A nanobody against a DUF86 domain-containing protein

A lone tyrosine sits among aspartates, histidines and aliphatic side chains on a helical face of our target, a DUF86 domain-containing protein from Oceanospirillales.

Target sequence: MTSTTILEATEKLDQFIHVLDDLYWESSQMEHKDILHNLARNLTDELIELHKVSIQDGHFKYEPISEQLRTISPQLAWLGDNLSMVARRTRTFSDAQPMVREIQMLIN

Starting nanobody: QVQLQESGGGLVQPGGSLRLSCAASGTLLRFFLSGWYRQAPGKERELVASIGFGGRTNYAESVEGRFTISRDNVKNTLYLQMNSLKPEDTAMYYCRDDDLGSWGQGTQVTVSS

Modelled complex:
Amino acid sequence: MTSTTILEATEKLDQFIHVLDDLYWESSQMEHKDILHNLARNLTDELIELHKVSIQDGHFKYEPISEQLRTISPQLAWLGDNLSMVARRTRTFSDAQPMVREIQMLIN
Amino acid sequence: QVQLQESGGGLVQPGGSLRLSCAASGTLLRFFLSGWYRQAPGKERELVASIGFGGRTNYAESVEGRFTISRDNVKNTLYLQMNSLKPEDTAMYYCRDDDLGSWGQGTQVTVSS
């Protein structure tokens, strides 16, 4: 199993947070917005920690830094199962669908 | 308690530039869903620019193309770059984040020839 580097994880997290931003603005229900907000907050906290890593160390294997990151797995699973209700635009849905699975694998 | 401190205002001629900064102090919170607002004498406070947790930005029509909002989550600082300033931009400028409460005292921007 090929491990993900810190640089690769940083890029994946950054890309997914941008998609969460689009999902947040497209969703019409406060319950959905609350889930997206919590996902984005925890992933943003992790991204901030990764940006502190020296660029020379970016090729090392990624391991989740924040302890709270694993707490979002149920909400991330929910998003994957309900993405068609959250994403209003076909492009946002198509972008988000593979990323949810990638992030699930990354934080496990 | 988080305290927001705006800085970078001043007196500038039309066409000039200023960069406003907003620093958070106290208990660490990051800028997440943030904005810059302004209030001219005799007018209501209005949103000038906003930035979402993924970096999506929105601007008031009156400043679009001239102002740029940005965020540095390492320094925990929010910025507003203001270019091509006009007398109509004269106001007290405030920063705010969705998770943070009170308005600060702001920073004055005055554009006059």

Residues are numbered sequentially along each chain, not by an antibody scheme. All structures and outcomes here are computed, not measured. Every change is made in the nanobody, and each mutant is compared with the parent sequence, the best design so far. The starting design has no reliable docked position.

1. Q: Does G52K render the nanobody less effective at binding the target? A: Yes, it is predicted to be less effective. Lysine adds a long, positive side chain to the binder's CDR2, which might suit an acidic surface. Neither version docks convincingly, though, so contacts cannot explain the decline.

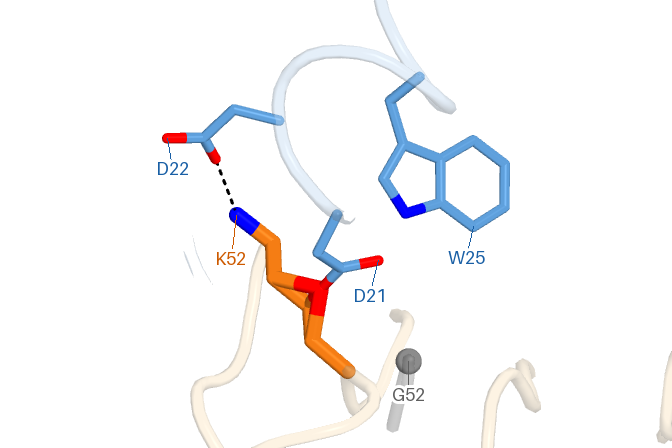
G52K near target Asp21, Asp22 and Trp25, with the old side chain gray, the new one orange and target residues blue. Each close-up shows one of several predicted models, with close polar atoms joined by dashes; the text goes by what most predictions agree on, which may be fewer bonds.

2. Q: How does the mutant with R30N, G55V and D99F compare with the parent sequence? A: It probably underperforms. It removes a positive charge from CDR1, restricts a flexible CDR2 position and swaps a CDR3 acid for a ring. Its placement stays uncertain, and we cannot divide the blame.

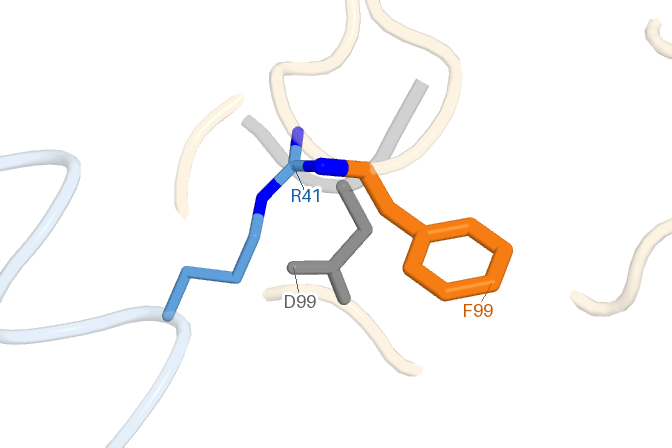
D99F near target Arg41, with the old binder laid onto the new pose.

3. Q: Would F32L with L33F help or hurt the interaction? A: Hurt, by prediction. Two neighboring CDR1 residues trade side chains, preserving the loop's hydrophobic character while moving its bulk. With no dependable complex before or after, the cause remains open.

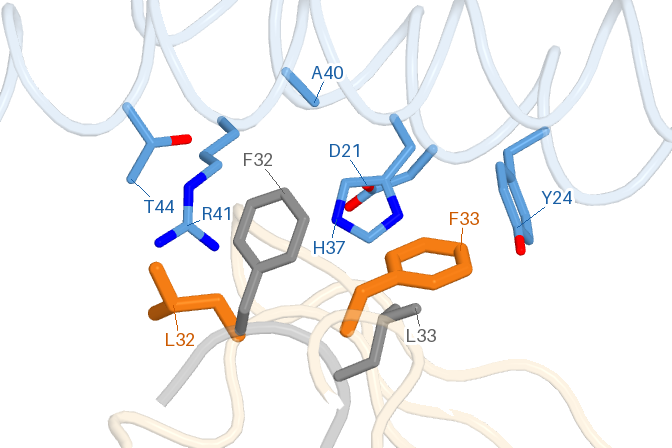
F32L and L33F with target Asp21, Tyr24, His37, Ala40, Arg41 and Thr44.

4. Q: Is F53M a neutral change as far as binding goes? A: No, it is predicted to be detrimental. A flat CDR2 ring becomes a flexible chain. The ring may be the better shape here, but neither model is firm enough to show why.

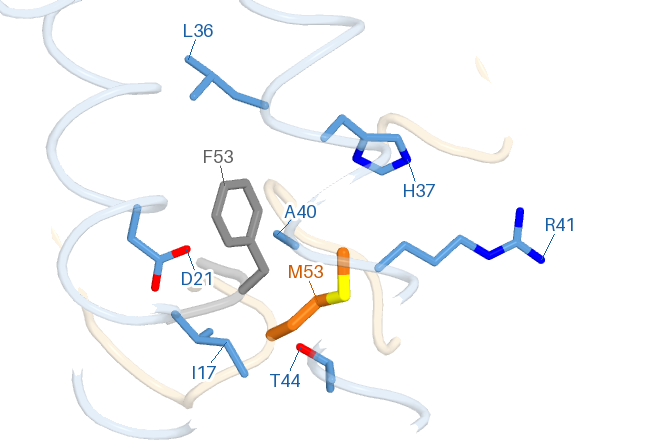
F53M among target Ile17, Asp21, Leu36, His37, Ala40, Arg41 and Thr44.

5. Q: Is this binder improved by R56D? A: It appears not; predicted binding worsens. Reversing this CDR2 charge could be costly against a site rich in aspartates, although that is only a guess while the docking is unresolved. The starting design remains the parent sequence.

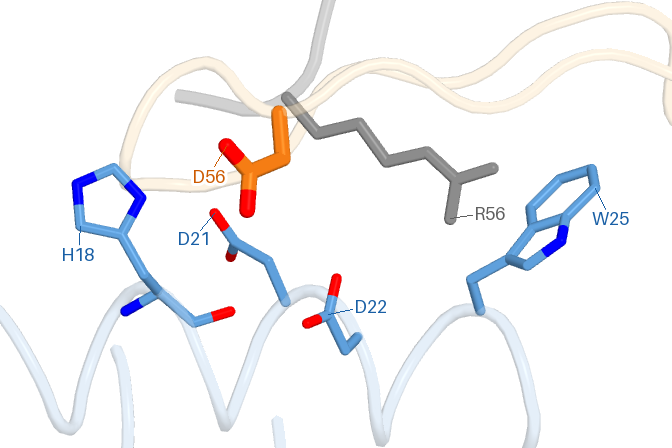
R56D near target His18, Asp21, Asp22 and Trp25.

6. Q: How do F32L and G52F together change affinity? A: They probably raise it greatly. A credible complex now appears. The binder's Leu32 rests against target Arg41 and Thr44, while its Phe52 lies against target Asp21, Tyr24 and Trp25. A ring can bury surface beside those aromatics where glycine offers no side chain, and leucine may fit the helix better than phenylalanine. Both changes are carried forward.

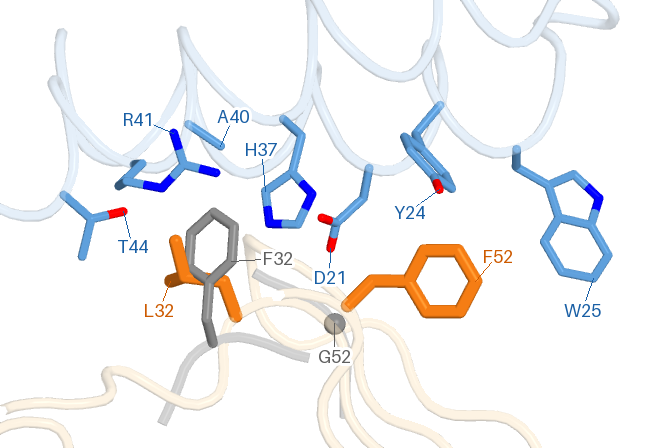
F32L and G52F with target Asp21, Tyr24, Trp25, His37, Ala40, Arg41 and Thr44.

7. Q: Does F52S make the binder less effective? A: Yes, far less effective in the prediction. Serine still touches target Trp25 and forms a hydrogen bond to Asp21, but no longer packs against Asp21 or Tyr24. The binder's Arg56 gains a salt bridge to Asp21, while losing its packing there, and the backbones of Gly55 and Arg56 lose their hydrogen bonds to it. The new polar contacts apparently cannot replace the ring and the loop arrangement it supports.

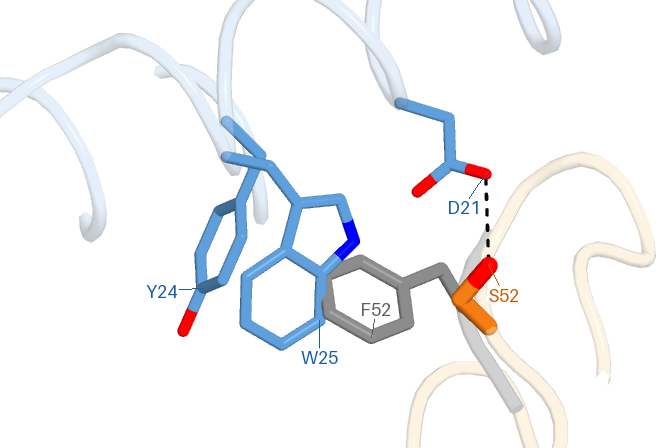
F52S beside target Asp21, Tyr24 and Trp25.

8. Q: How does the mutant with F53P and G55F compare with the parent sequence? A: It probably falls far short. In the parent, the binder's Phe53 nestles among target Leu20, Asp21, Tyr24, Leu36, His37 and Ala40, and the backbones of Phe53 and Gly55 hydrogen-bond to Asp21. The mutant has no trustworthy placement. Proline lacks both the ring and a backbone NH, and bulk at 55 may distort the turn; either could be responsible.

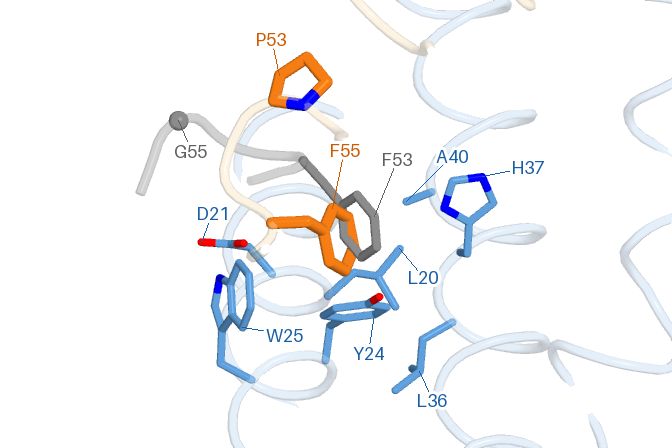
F53P and G55F with target Leu20, Asp21, Tyr24, Trp25, Leu36, His37 and Ala40.

9. Q: Would F53L with G54L help or hurt? A: Hurt, and badly, according to the models. The binding position becomes uncertain. Leucine may fill the hollow around binder Phe53 less completely. A second leucine may crowd the turn where the backbone of binder Gly54 hydrogen-bonds to target His18 and Asp21. These effects cannot be separated.

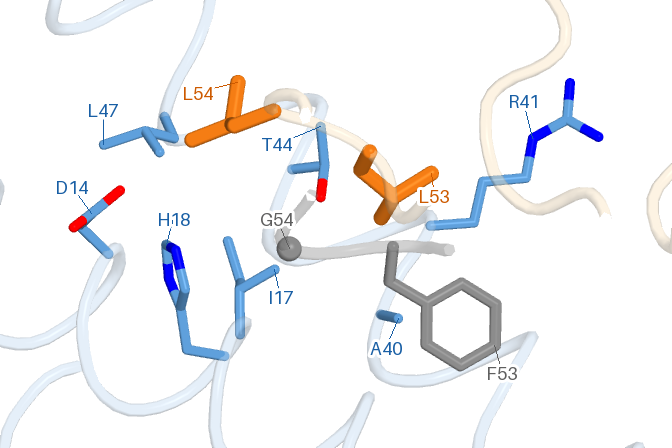
F53L and G54L with target Asp14, Ile17, His18, Ala40, Arg41, Thr44 and Leu47.

10. Q: Is L32F neutral for binding? A: No, it is predicted to be highly detrimental. Restoring the original CDR1 ring in place of the leucine that meets target Arg41 and Thr44 leaves no convincing complex, perhaps because the space is too tight. So Phe52 is not sufficient: the gain in mutant 6 also depends on Leu32.

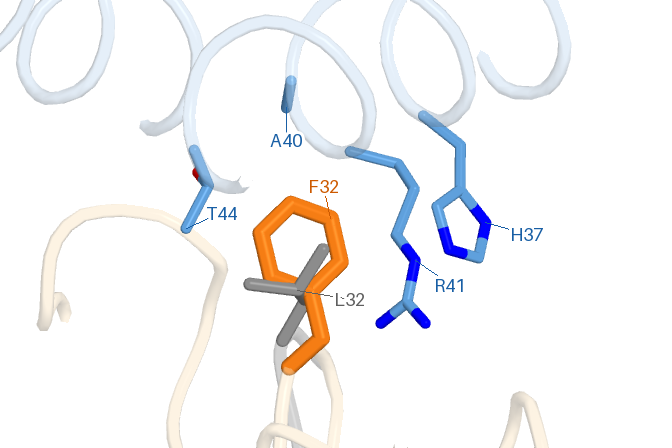
L32F near target His37, Ala40, Arg41 and Thr44.

11. Q: Is the binder improved by G54S? A: It appears so; predicted binding strengthens. Serine keeps the backbone hydrogen bond to target Asp21 and adds another through its hydroxyl. It gives up the backbone bond to His18 but packs against Ile17 and His18. Nearby, binder Phe52 draws away from Asp21 and Tyr24, and Gly55 loses its bond to Asp21. A small donor beside the carboxylate seems worth those losses, and this mutant becomes the parent sequence.

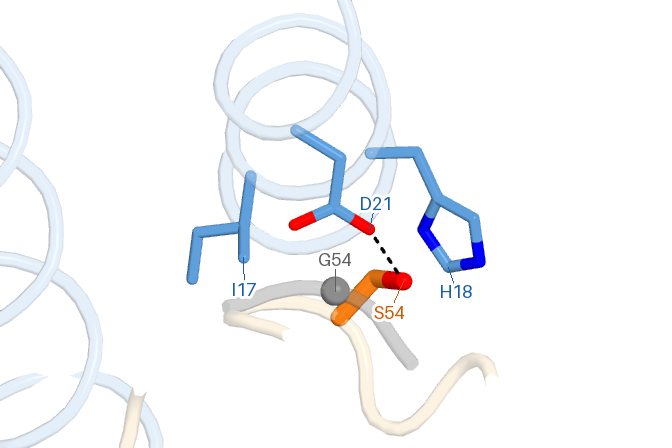
G54S beside target Ile17, His18 and Asp21.

12. Q: How do F52H and S54E change affinity? A: They probably lower it sharply. No reliable docking survives. Glutamate replaces the hydroxyl bonded to target Asp21 with a like charge, so repulsion is plausible. The binder's Phe52 only grazes Asp21 in this parent, but a more polar ring could contribute too.

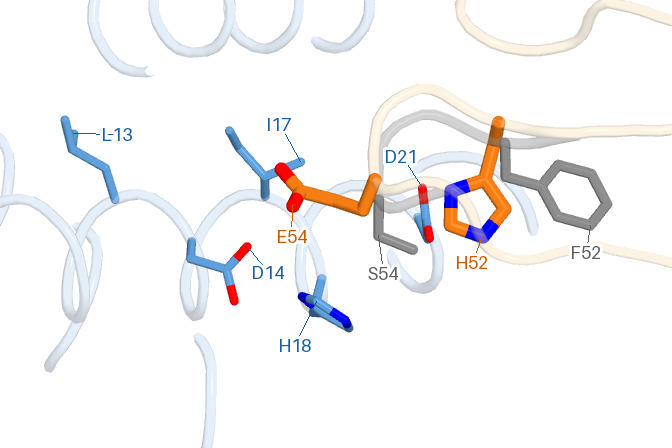
S54E and F52H laid onto the earlier design's pose, with target Leu13, Asp14, Ile17, His18 and Asp21.

13. Q: Does R30W render the binder less effective? A: Yes, it is expected to be much less effective. The binder's Arg30, in CDR1, forms a salt bridge with target Asp45 and leans on Ile48. Tryptophan keeps the Ile48 contact and hydrogen-bonds to Asp45, but carries no charge. With the partners unchanged, the lost charge pairing is the likely cost.

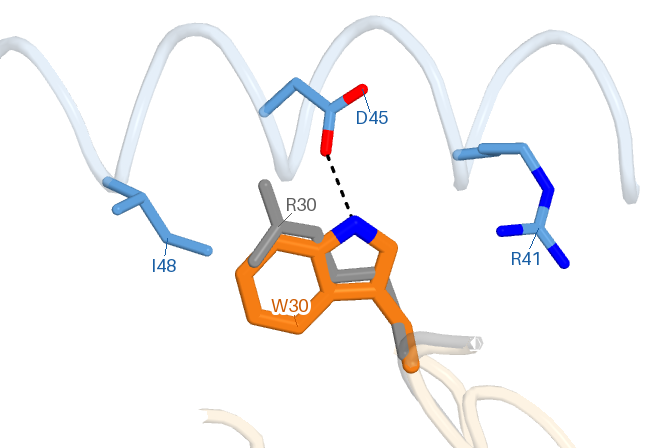
R30W near target Arg41, Asp45 and Ile48.

14. Q: How does the mutant with L33I and S54Q compare with the parent sequence? A: It probably does far worse. Its position on the target is no longer secure. The binder's Leu33 sits against target Tyr24, and isoleucine branches closer to the backbone, which may spoil that fit. Glutamine can donate hydrogen bonds but may be too long to serve Asp21 as serine does. Neither change is tested alone.

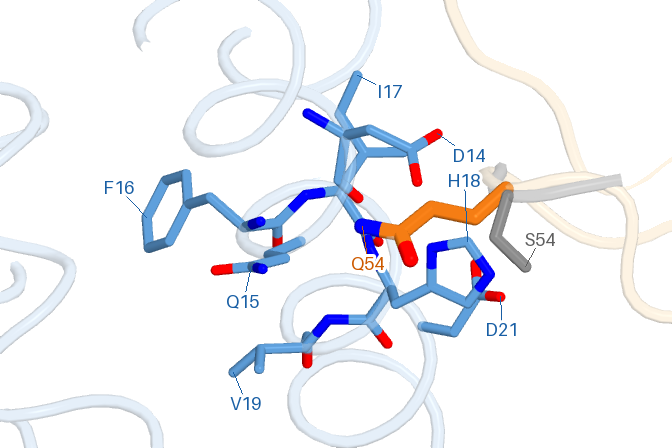
S54Q laid onto the earlier design's pose, with target residues including Ile17, His18 and Asp21.

15. Q: Would L28S, F31L and D99H together help or hurt? A: Help, and by a large predicted margin. In CDR3, Asp99 had a salt bridge with target Arg41; His99 instead hydrogen-bonds to Tyr24 and Asp34 and packs against both, along with Lys33 and His37. In CDR1, Ser28 just brushes Arg41, where leucine had no lasting contact, and position 31 has none before or after. Elsewhere, binder Leu32 reaches Ala40, Phe52 settles back against Asp21 and framework Asn73 meets Thr44, while Asp98 lets go of His37. Histidine's polar ring suits this mixed aromatic and charged patch and may explain much of the gain, but it is not isolated. All three changes enter the parent sequence.

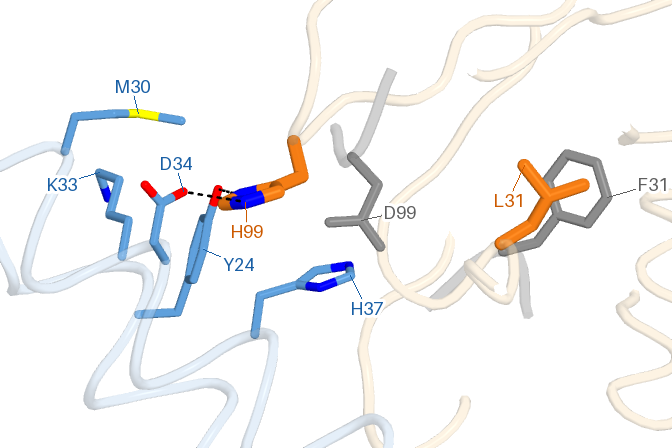
D99H and F31L with target Tyr24, Met30, Lys33, Asp34 and His37, the old binder laid onto the new pose.

16. Q: Is S54K a neutral change? A: No, it is strongly detrimental in the prediction. A positive charge near target Asp21 sounds attractive, yet the complex loses its well-defined arrangement. Serine fits closely against Ile17 and His18 while bonding to Asp21, and lysine is probably too long to do the same.

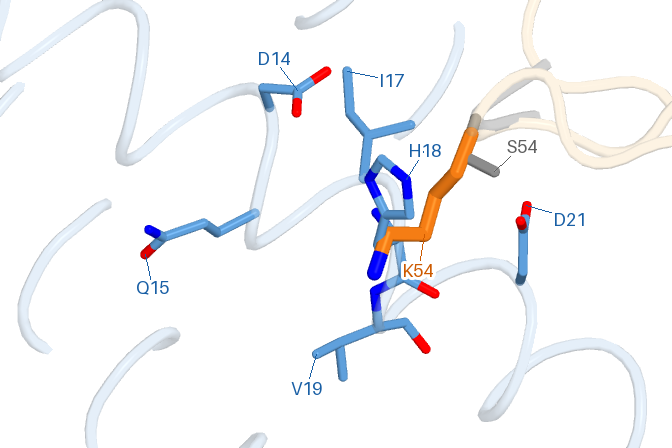
S54K laid onto the earlier design's pose, with target residues including Ile17, His18 and Asp21.

17. Q: Is the binder improved by F52G, S54A and H99D? A: It appears not; predicted binding worsens greatly. The docking becomes unreliable. The mutant removes the ring against target Asp21, the hydroxyl bonded to that same residue, and the histidine engaging Tyr24 and Asp34. Each loss could matter, so we cannot say whether alanine alone would be tolerated.

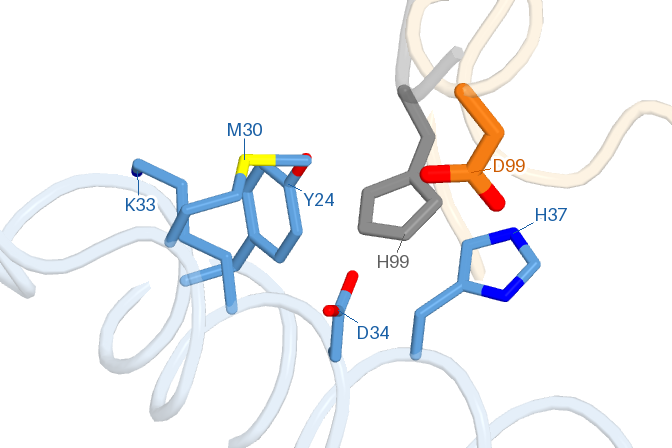
H99D laid onto the earlier design's pose, with target Tyr24, Met30, Lys33, Asp34 and His37.

18. Q: How do S28Q and R56T change affinity? A: They probably lower it. The binder's Gln28, like serine, hardly reaches target Arg41. At 56, arginine's salt bridge with target Asp22 gives way to threonine's glancing contact with His18 and Asp21. Binder Arg30 gains packing against Arg41, apparently too little to compensate. The missing salt bridge is the likelier cause, though the changes come together.

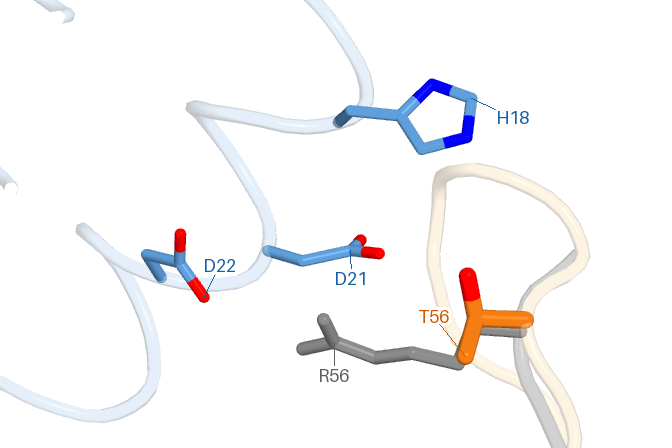
R56T near target His18, Asp21 and Asp22.

19. Q: Do F52R, F53E and D98N make the binder less effective? A: Yes, far less effective by prediction. The mutant finds no dependable placement. Both CDR2 rings become charged, removing Phe52 from target Asp21 and offering glutamate to the largely nonpolar hollow beside that acid. The binder's Asp98 has no persistent contact in this parent, so the CDR2 changes are the stronger suspects.

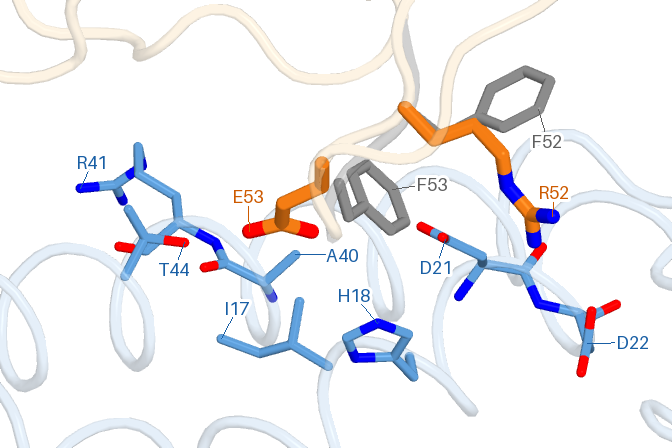
F53E and F52R laid onto the earlier design's pose, with target Ile17, His18, Asp21, Asp22, Ala40, Arg41 and Thr44.

The best design is mutant 15, which carries L28S, F31L, F32L, G52F, G54S and D99H. It is predicted to bind far better than the start, through a confidently modelled interface.

Final sequence: QVQLQESGGGLVQPGGSLRLSCAASGTSLRLLLSGWYRQAPGKERELVASIFFSGRTNYAESVEGRFTISRDNVKNTLYLQMNSLKPEDTAMYYCRDDHLGSWGQGTQVTVSS

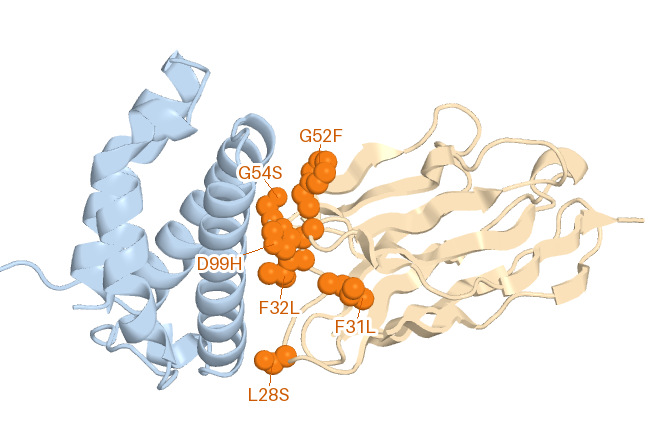
The final complex, with the target pale blue, the binder pale orange and side chains that differ from the start as orange spheres.

What does this target want from a binder? The predictions favor a CDR2 fitted closely around target Asp21. That means phenylalanine at binder position 52, another at 53 filling the hollow lined by target Leu20, Tyr24, Leu36, His37 and Ala40, and a small hydrogen-bond donor, serine, at 54.

Around this center, they favor leucine at binder position 32 against target Ala40, Arg41 and Thr44, and retain Leu33 against Tyr24. Binder Arg30 and Arg56 supply positive charges for target Asp45 and Asp22. Histidine at binder position 99 engages target Tyr24 and Asp34, though its support comes only from combined changes.

The predictions argue against phenylalanine at 32, serine at 52, a long side chain such as lysine at 54, and giving up the ring at 53 or either arginine. Charge appears to pay where it can reach its partner without crowding the central loop.